The target is a transposase DDE domain-containing protein from Hymenobacteraceae, possibly just one domain of it, and the binder is an antibody Fv.

Target: MDYSRAILSGTRSLLNQHFGTTDFKASTLDGLHLQTAVAVCHLLRNNLSKLLQILYRIDVDEQKVKKVMTCQTTAEVAENMAHLIIKRELQKVQTRFMYNRQN

Starting binder: VH: EVQLLESGGGLVQPGGSLRLTCATSGFTSSNYVLSWVRQAPGKGLEWVSSYDNLFGDTYYADSVKGRFTISRDNSKSTLSLHMNSLRAEDSALYFCAKGVKAGGVGYYMDSWGQGTLVTVSS VL: DIQMTQSPSTLSASVGDRVTITCRASQSVINLLAWYQQKPGKAPKLLIYTASKLQSGVPSRFSGSGSGTEFTLTISSLQPDDFATYYCQHYFNYPYTFGQGTKVEIK

A model of the two together, with the target as the first chain:
Amino acid sequence: MDYSRAILSGTRSLLNQHFGTTDFKASTLDGLHLQTAVAVCHLLRNNLSKLLQILYRIDVDEQKVKKVMTCQTTAEVAENMAHLIIKRELQKVQTRFMYNRQN
Amino acid sequence: EVQLLESGGGLVQPGGSLRLTCATSGFTSSNYVLSWVRQAPGKGLEWVSSYDNLFGDTYYADSVKGRFTISRDNSKSTLSLHMNSLRAEDSALYFCAKGVKAGGVGYYMDSWGQGTLVTVSS
Amino acid sequence: DIQMTQSPSTLSASVGDRVTITCRASQSVINLLAWYQQKPGKAPKLLIYTASKLQSGVPSRFSGSGSGTEFTLTISSLQPDDFATYYCQHYFNYPYTFGQGTKVEIK
């Protein structure tokens, strides 16, 4: 019927898995986006190589990643990168869930 | 502060073409989405097309794919909708709207123009 | 594509009434849903975003609730300015479809 909580829980689980943490705990997309932006901002400053590995694992569109990296400030980069990350993770959970529901 | 002003509507024959323009101002970020939404007389709202300015992505409703082309000219601060092969069912008031991205996906339309009327009749 | 179905299509009400409009999505849109108000001959105006967040400048008598597939717009005490047509729209994935509208008329 309505599986919004399962979709959000799955998205949160993928974020934790791909970032290698348990710190993603928000119960809303807005909260997950904020937490993701904070995590990206930290990695931009402290471990760009790890961020790029995470983006590869998530399967974020490489051309869009390059475009986001041209933003003027680290905050803008983090916000827009978080948008790409959340969109991709949600899409994977949504596709998996819709497929399982039909079967 | 955000301003959207549509123009270019008019009367056109079926199969004809028309170019709508939306003059935009008051934007504080390059990360925005611009949309065309139409409303046939006495009917509801129908999303037509969107342009994501950050990525240059374009999106179209199935009813207009292949016939309509959305484009943005940032140097002139205009959004355009080139409409070809017009049909009677394309008759509507066409609104330009600015989208705000939300929560890592999608956007909602927080600013709207007043619309420009397109009439397709024989 | 996600269909949005509003009910009722038309609603007659008096000033002071509590008005509830329902929007149902054919698939979950989580909370990525907006409500718009439109008066005849005017552009739509955003009222509610993210299912329940009130847009700046919108009177507090408007509220939104719901998640997943079922959403409501409530006007706690209808005012003369509130006679209009109301639309829901999801923004979960393309196409960003609207409900067919609910016209709120004076009784």

The site is mostly helical, taking in S4, I7, L29, D30, H33 and residues between K64 and Q94. Target residues have no prefix, while H: and L: mark the binder's heavy and light chains, each numbered sequentially. All structures and binding effects here are computed by a model, not measured. The baseline is the best design so far, beginning with the starting binder.

In what direction, if any, would H:K101N + H:G103P + L:F92W move binding? In CDR-H3, H:K101 grazes H83 and H:G103 grazes D30 and H33; in CDR-L3, L:F92 rests on L90 and Q94.

Prediction: Downward. The tryptophan keeps both partners and the proline meets D30, but the asparagine has no steady contact and L:I30 loses L29. No single mutation can be blamed from this variant.

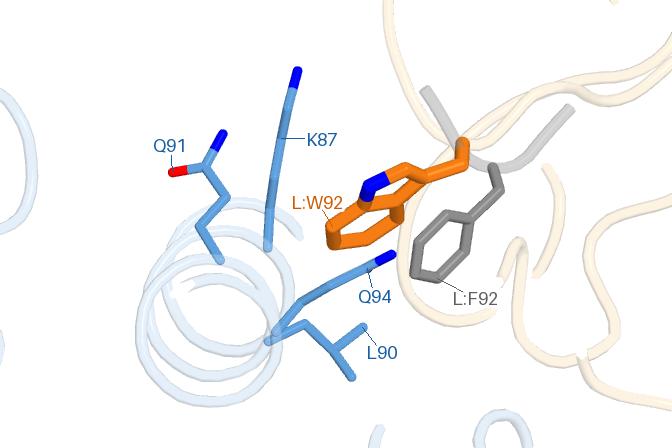
L:F92W beside K87, L90, Q91 and Q94, with the old side chain gray, the new one orange and target residues blue. These views use one predicted model apiece and draw its polar contacts as dashes; the text follows the consensus of the predictions, so the two can differ.

True or false: H:L54G would cost the binder some binding. This CDR-H2 leucine lies against N80.

Prediction: True, much is lost. The model cannot place the variant reliably. Glycine removes the side chain and adds flexibility, which may unsettle a loop that also reaches K64.

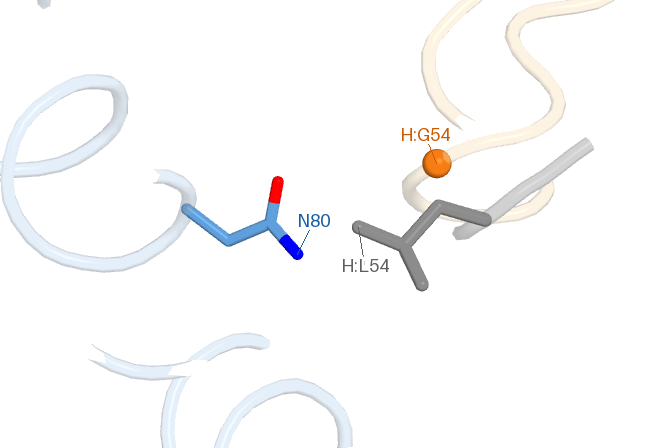
H:L54G beside N80.

Would you expect H:F55W to destabilise the complex? The phenylalanine, also in CDR-H2, nestles among K64, K67, V68 and L84.

Prediction: Yes, it is likely much less stable. Tryptophan keeps those partners and adds H83, so the contacts alone do not explain the loss. The larger ring may fit poorly between the lysine stems and hydrophobic residues.

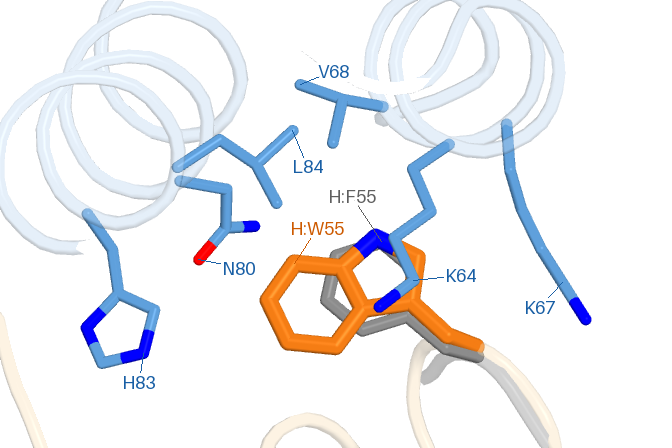
H:F55W among K64, K67, V68, H83 and L84.

Does H:G103E bring stronger binding than the baseline? The glycine only skims D30 and H33.

Prediction: No, binding about matches the baseline, which stays. Glutamate lies against D30, bringing like charges together, so repulsion may cancel the added contact.

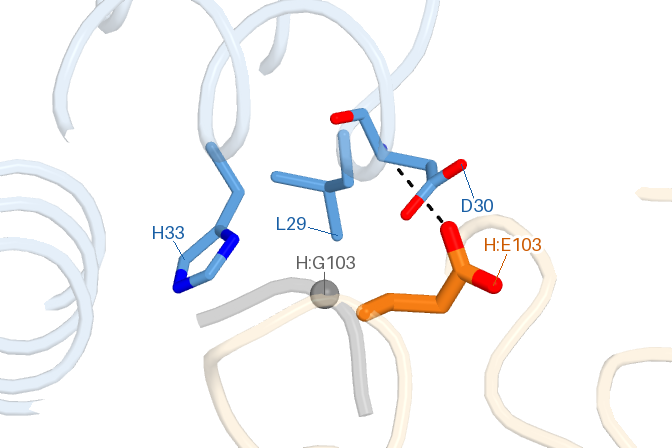
H:G103E near L29, D30 and H33.

How does H:F55R + L:I30S + L:T50S compare with the baseline in affinity? H:F55 occupies the patch around V68 and L84, L:I30 in CDR-L1 touches L8 and L29, and L:T50 in CDR-L2 brushes D30.

Prediction: It falls far short, and its placement is uncertain. Two hydrophobic contact residues turn polar at once, and arginine would bring positive charge toward K64 and K67. Either could matter.

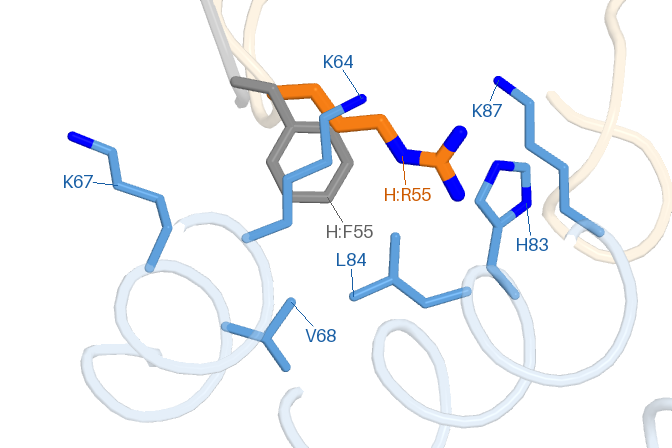
H:F55R laid onto the earlier design's pose, near K64, K67, V68 and L84.

If the baseline acquires L:I30H, which way does binding move? The isoleucine leans on L8 and L29.

Prediction: Sharply downward, most likely. Histidine touches S4 and L29 but leaves L8. L:S28 trades its hydrogen bond to S4 for simple contact, and L:F92 replaces L:L32 against L29. A polar ring probably suits this leucine-lined surface poorly.

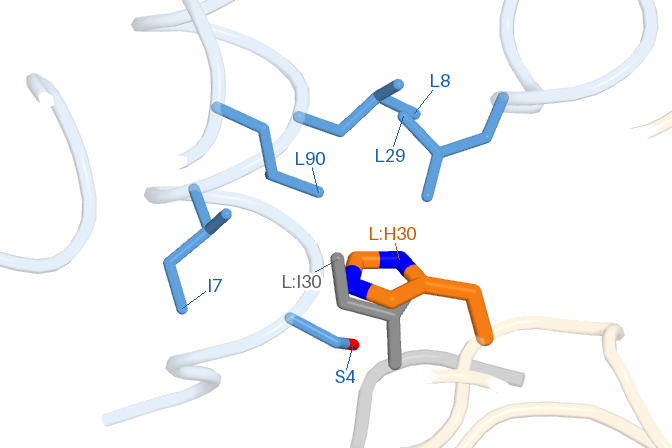
L:I30H among S4, I7, L8, L29 and L90.

In what direction, if any, would H:K101Y move binding? The lysine makes only glancing contact with H83.

Prediction: Steeply downward. Tyrosine does settle against H83, so the contacts offer no clear explanation. Its long, rigid side chain may be awkward for CDR-H3 to accommodate.

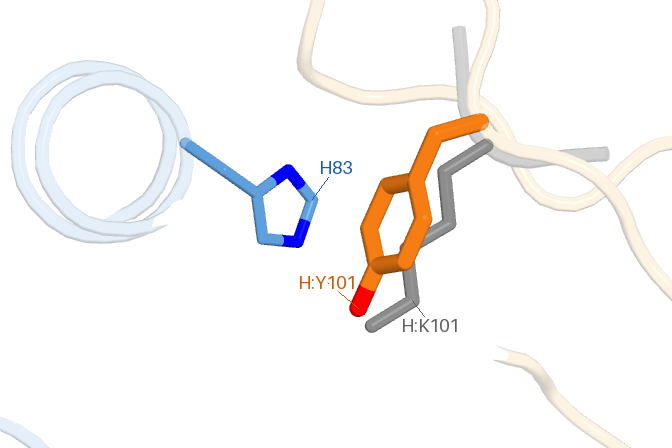
H:K101Y beside H83.

True or false: H:K101N alone, replacing that same lysine at the edge of H83, would cost binding.

Prediction: True, and the loss is large. Asparagine also just grazes H83, leaving the cause unclear. It fares worse alone than alongside H:G103P + L:F92W, suggesting that these effects depend on context.

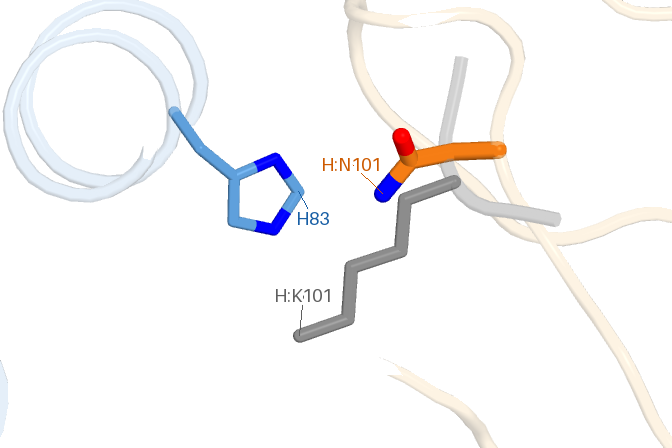
H:K101N beside H83.

Would you expect L:I30L to destabilise the complex? The isoleucine's partners are L8 and L29.

Prediction: No, the complex is likely stabilised, and this variant becomes the baseline. Leucine keeps both partners and reaches S4 and I7, while L:S28 settles closer against S4. Branching one carbon farther from the backbone seems to fit this hydrophobic surface better.

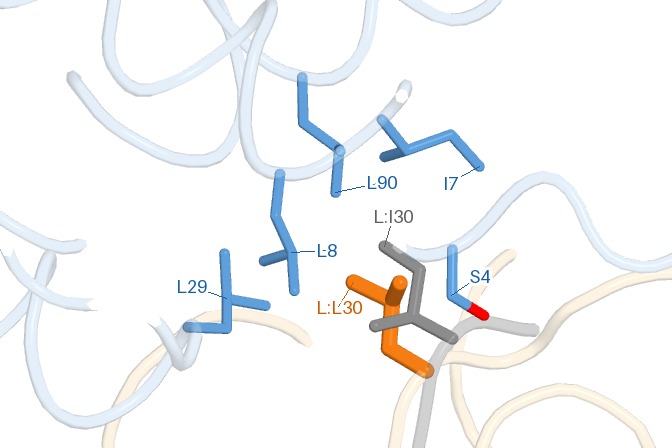
L:I30L among S4, I7, L8, L29 and L90.

Does H:F55L + L:L30I + L:F92L strengthen binding? H:F55 contacts K64, K67, V68 and L84; L:L30 covers S4, I7, L8 and L29; L:F92 meets L90 and Q94.

Prediction: No, binding is about level, and the baseline stays. H:L55 holds K64 and L84 and makes a backbone hydrogen bond with K67, and H:L54 gains C71. L:I30 swaps S4 and I7 for L90, while L:L92 hardly reaches its partners. Restoring isoleucine carries no evident cost here, so leucine's advantage may depend on context.

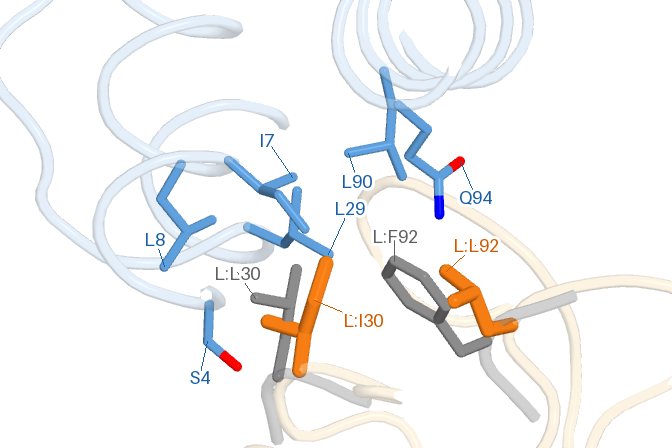
L:L30I + L:F92L near S4, I7, L8, L29, L90 and Q94.

How does L:F92L by itself compare with the baseline in affinity? The ring lies across L90 and Q94.

Prediction: It matches the baseline closely and is not kept. Leucine only brushes those residues, which suggests that the ring's contacts contribute little.

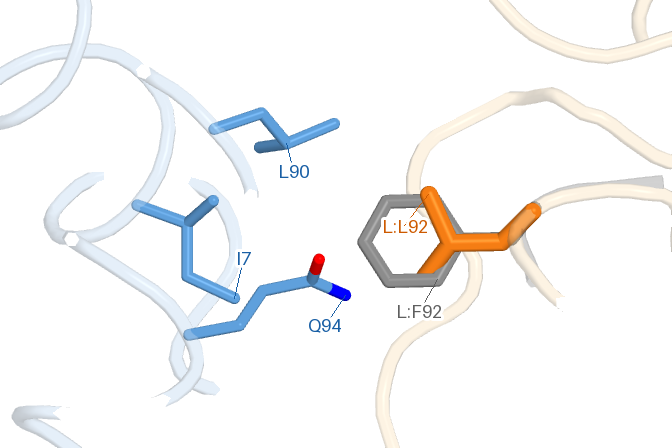
L:F92L near I7, L90 and Q94.

If the baseline acquires only H:F55L, replacing the ring among K64, K67, V68 and L84, which way does binding move?

Prediction: Probably nowhere, so phenylalanine stays. Leucine gives up V68 but retains K64 and L84 and forms the backbone hydrogen bond with K67, while H:L54 reaches C71. A medium-sized hydrophobic side chain appears sufficient.

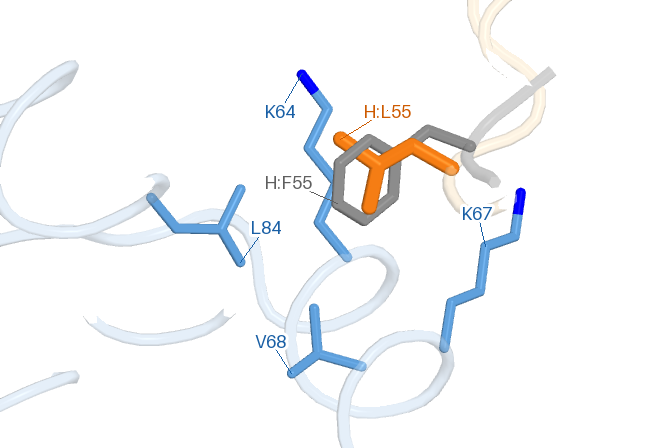
H:F55L among K64, K67, V68 and L84.

In what direction, if any, would H:K101L move binding? In the present baseline, the lysine has no lasting target contact.

Prediction: Upward, and the mutation is carried forward. Leucine sits against H83, and H:G103 gains a backbone hydrogen bond to D30. Tyrosine also reached H83, so touching it is not enough; a compact nonpolar side chain may additionally let the loop settle.

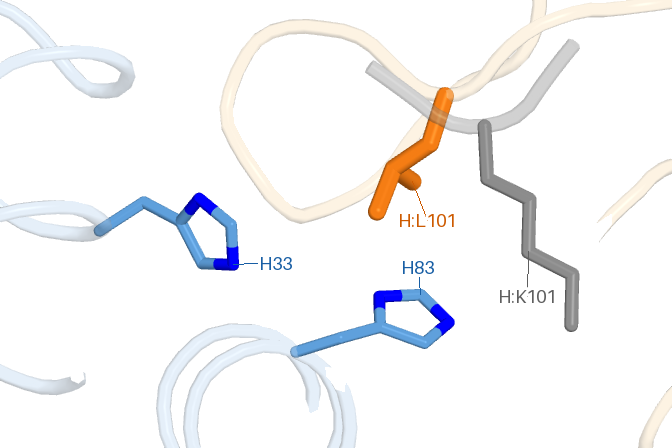
H:K101L near H33 and H83.

True or false: H:F55R + H:D57E + L:T50D would cost binding. H:F55 fills its patch at V68 and L84, H:D57 forms a salt bridge with K64, and L:T50 lightly touches D30.

Prediction: True, a great deal is lost, and no dependable arrangement emerges. Arginine near two lysines and aspartate near D30 could both be repelled, and the longer glutamate could shift the salt bridge. Their effects cannot be separated.

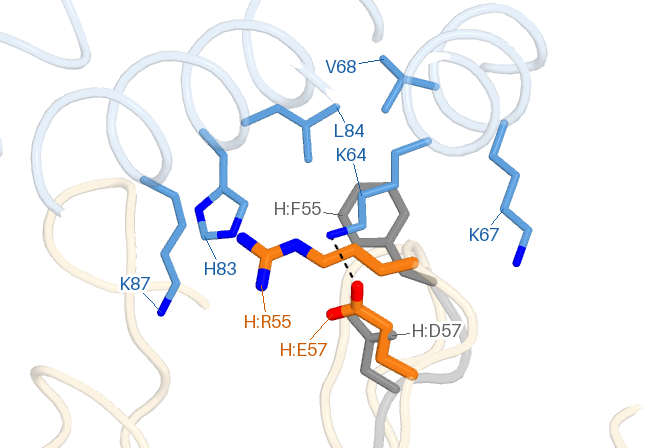
H:F55R + H:D57E near K64, K67, V68 and L84.

Would you expect H:L54K + L:S28T + L:L32G to destabilise the complex? H:L54 rests on N80, L:S28 touches and hydrogen-bonds to S4, and L:L32 skims L29.

Prediction: Yes, probably severely. Threonine keeps the hydrogen bond, but lysine merely grazes K67, C71 and N80, and glycine makes no steady contact. Despite new contacts from H:F55 and H:V105, CDR-H3 loses I86 and its backbone hydrogen bonds to D30 and H83. The two lost leucines are plausible causes, though neither is isolated.

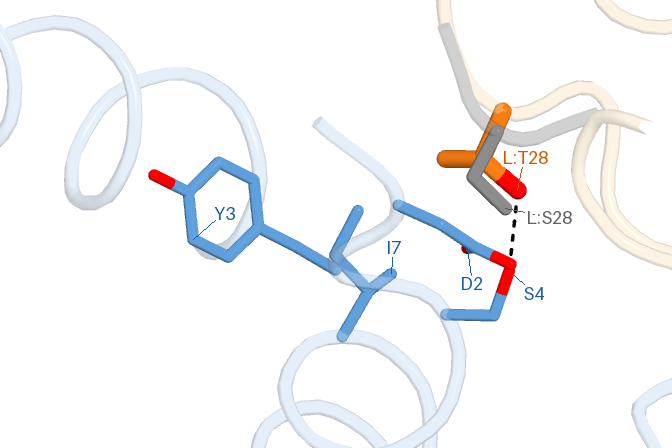
L:S28T near D2, Y3, S4 and I7.

Does L:L30G bring stronger binding? The leucine spans S4, I7, L8 and L29.

Prediction: No, binding weakens greatly. Only a faint contact with S4 survives, and the hydrophobic surface is presumably left uncovered.

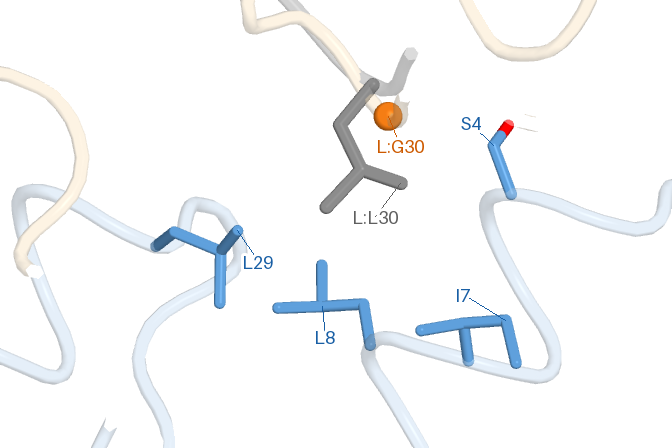
L:L30G near S4, I7, L8 and L29.

How does L:S28T + L:Y91F + L:F92L compare with the baseline in affinity? L:S28 hydrogen-bonds to S4, L:Y91 has no steady target partner, and L:F92 lies on L90 and Q94.

Prediction: It outperforms the baseline and replaces it. Threonine preserves the hydrogen bond, L:F91 still lacks a partner, and L:L92 makes only light contact. L:L30 trades L8 for L90 and L:L32 closes on L29, while H:V105 releases I86 and K87. The light-chain loops may seat better, but no single mutation can take the credit.

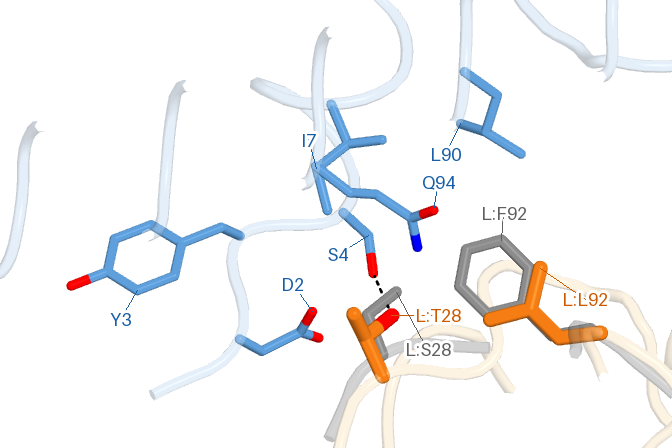
L:S28T + L:F92L near S4, I7, L90 and Q94.

If the baseline acquires H:L101H + H:G103V + L:L30Y, which way does binding move? H:L101 rests on H83, the H:G103 backbone bonds to D30, and L:L30 touches S4, I7, L29 and L90.

Prediction: Far downward, most likely, with no trustworthy placement. Two leucines give way to more polar rings, and valine restricts a backbone that glycine left flexible. Any of these could disturb the fit.

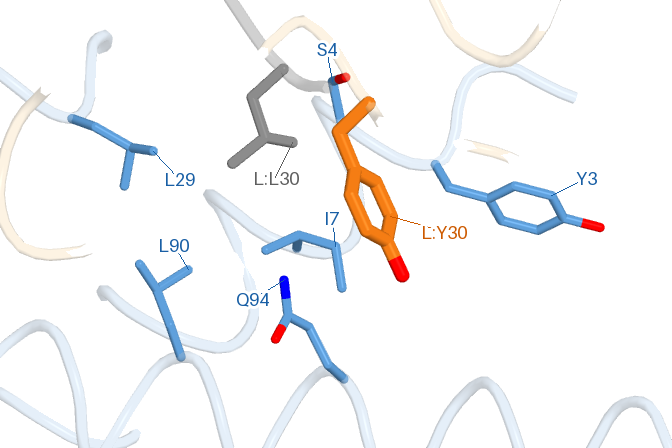
L:L30Y among S4, I7, L29 and L90.

The best design overall carries H:K101L + L:S28T + L:I30L + L:Y91F + L:F92L. It is predicted to bind far better than the start, and its modelled interface is confident.

Final binder: VH: EVQLLESGGGLVQPGGSLRLTCATSGFTSSNYVLSWVRQAPGKGLEWVSSYDNLFGDTYYADSVKGRFTISRDNSKSTLSLHMNSLRAEDSALYFCAKGVLAGGVGYYMDSWGQGTLVTVSS VL: DIQMTQSPSTLSASVGDRVTITCRASQTVLNLLAWYQQKPGKAPKLLIYTASKLQSGVPSRFSGSGSGTEFTLTISSLQPDDFATYYCQHFLNYPYTFGQGTKVEIK

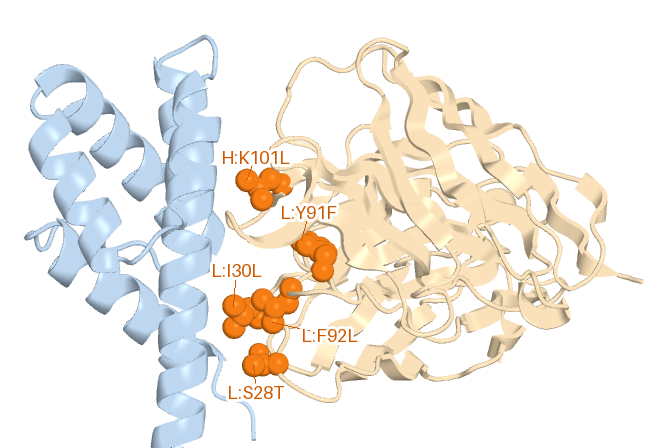
The final complex, with the target pale blue, the binder pale orange and side chains that differ from the start as orange spheres.

For this target, the predictions favor medium-sized hydrophobic side chains at the main contacts. They favor leucine at L:30 against I7, L29 and L90, leucine at H:101 against H83, and phenylalanine or leucine at H:55 against K64 and L84. Leucine is also worth keeping at H:54 beside N80, whereas L:92 accepts either phenylalanine or leucine.

Around these, the best design retains salt bridges from H:D57 to K64 and L:K53 to D30, hydrogen bonds from H:N31 to N80 and L:T28 to S4, and backbone hydrogen bonds from H:G103 to D30 and H:G104 to H83. L:L32 and H:V105 add contact with L29 and L90, respectively. None of these was shown individually to be essential.

The predictions argue against glycine at H:54 or L:30, histidine at L:30, tryptophan at H:55, and tyrosine or asparagine at H:101. Arginine at H:55 is suspect, though seen only in combinations. An extra contact helps, it seems, only when the side chain's shape and polarity suit the spot.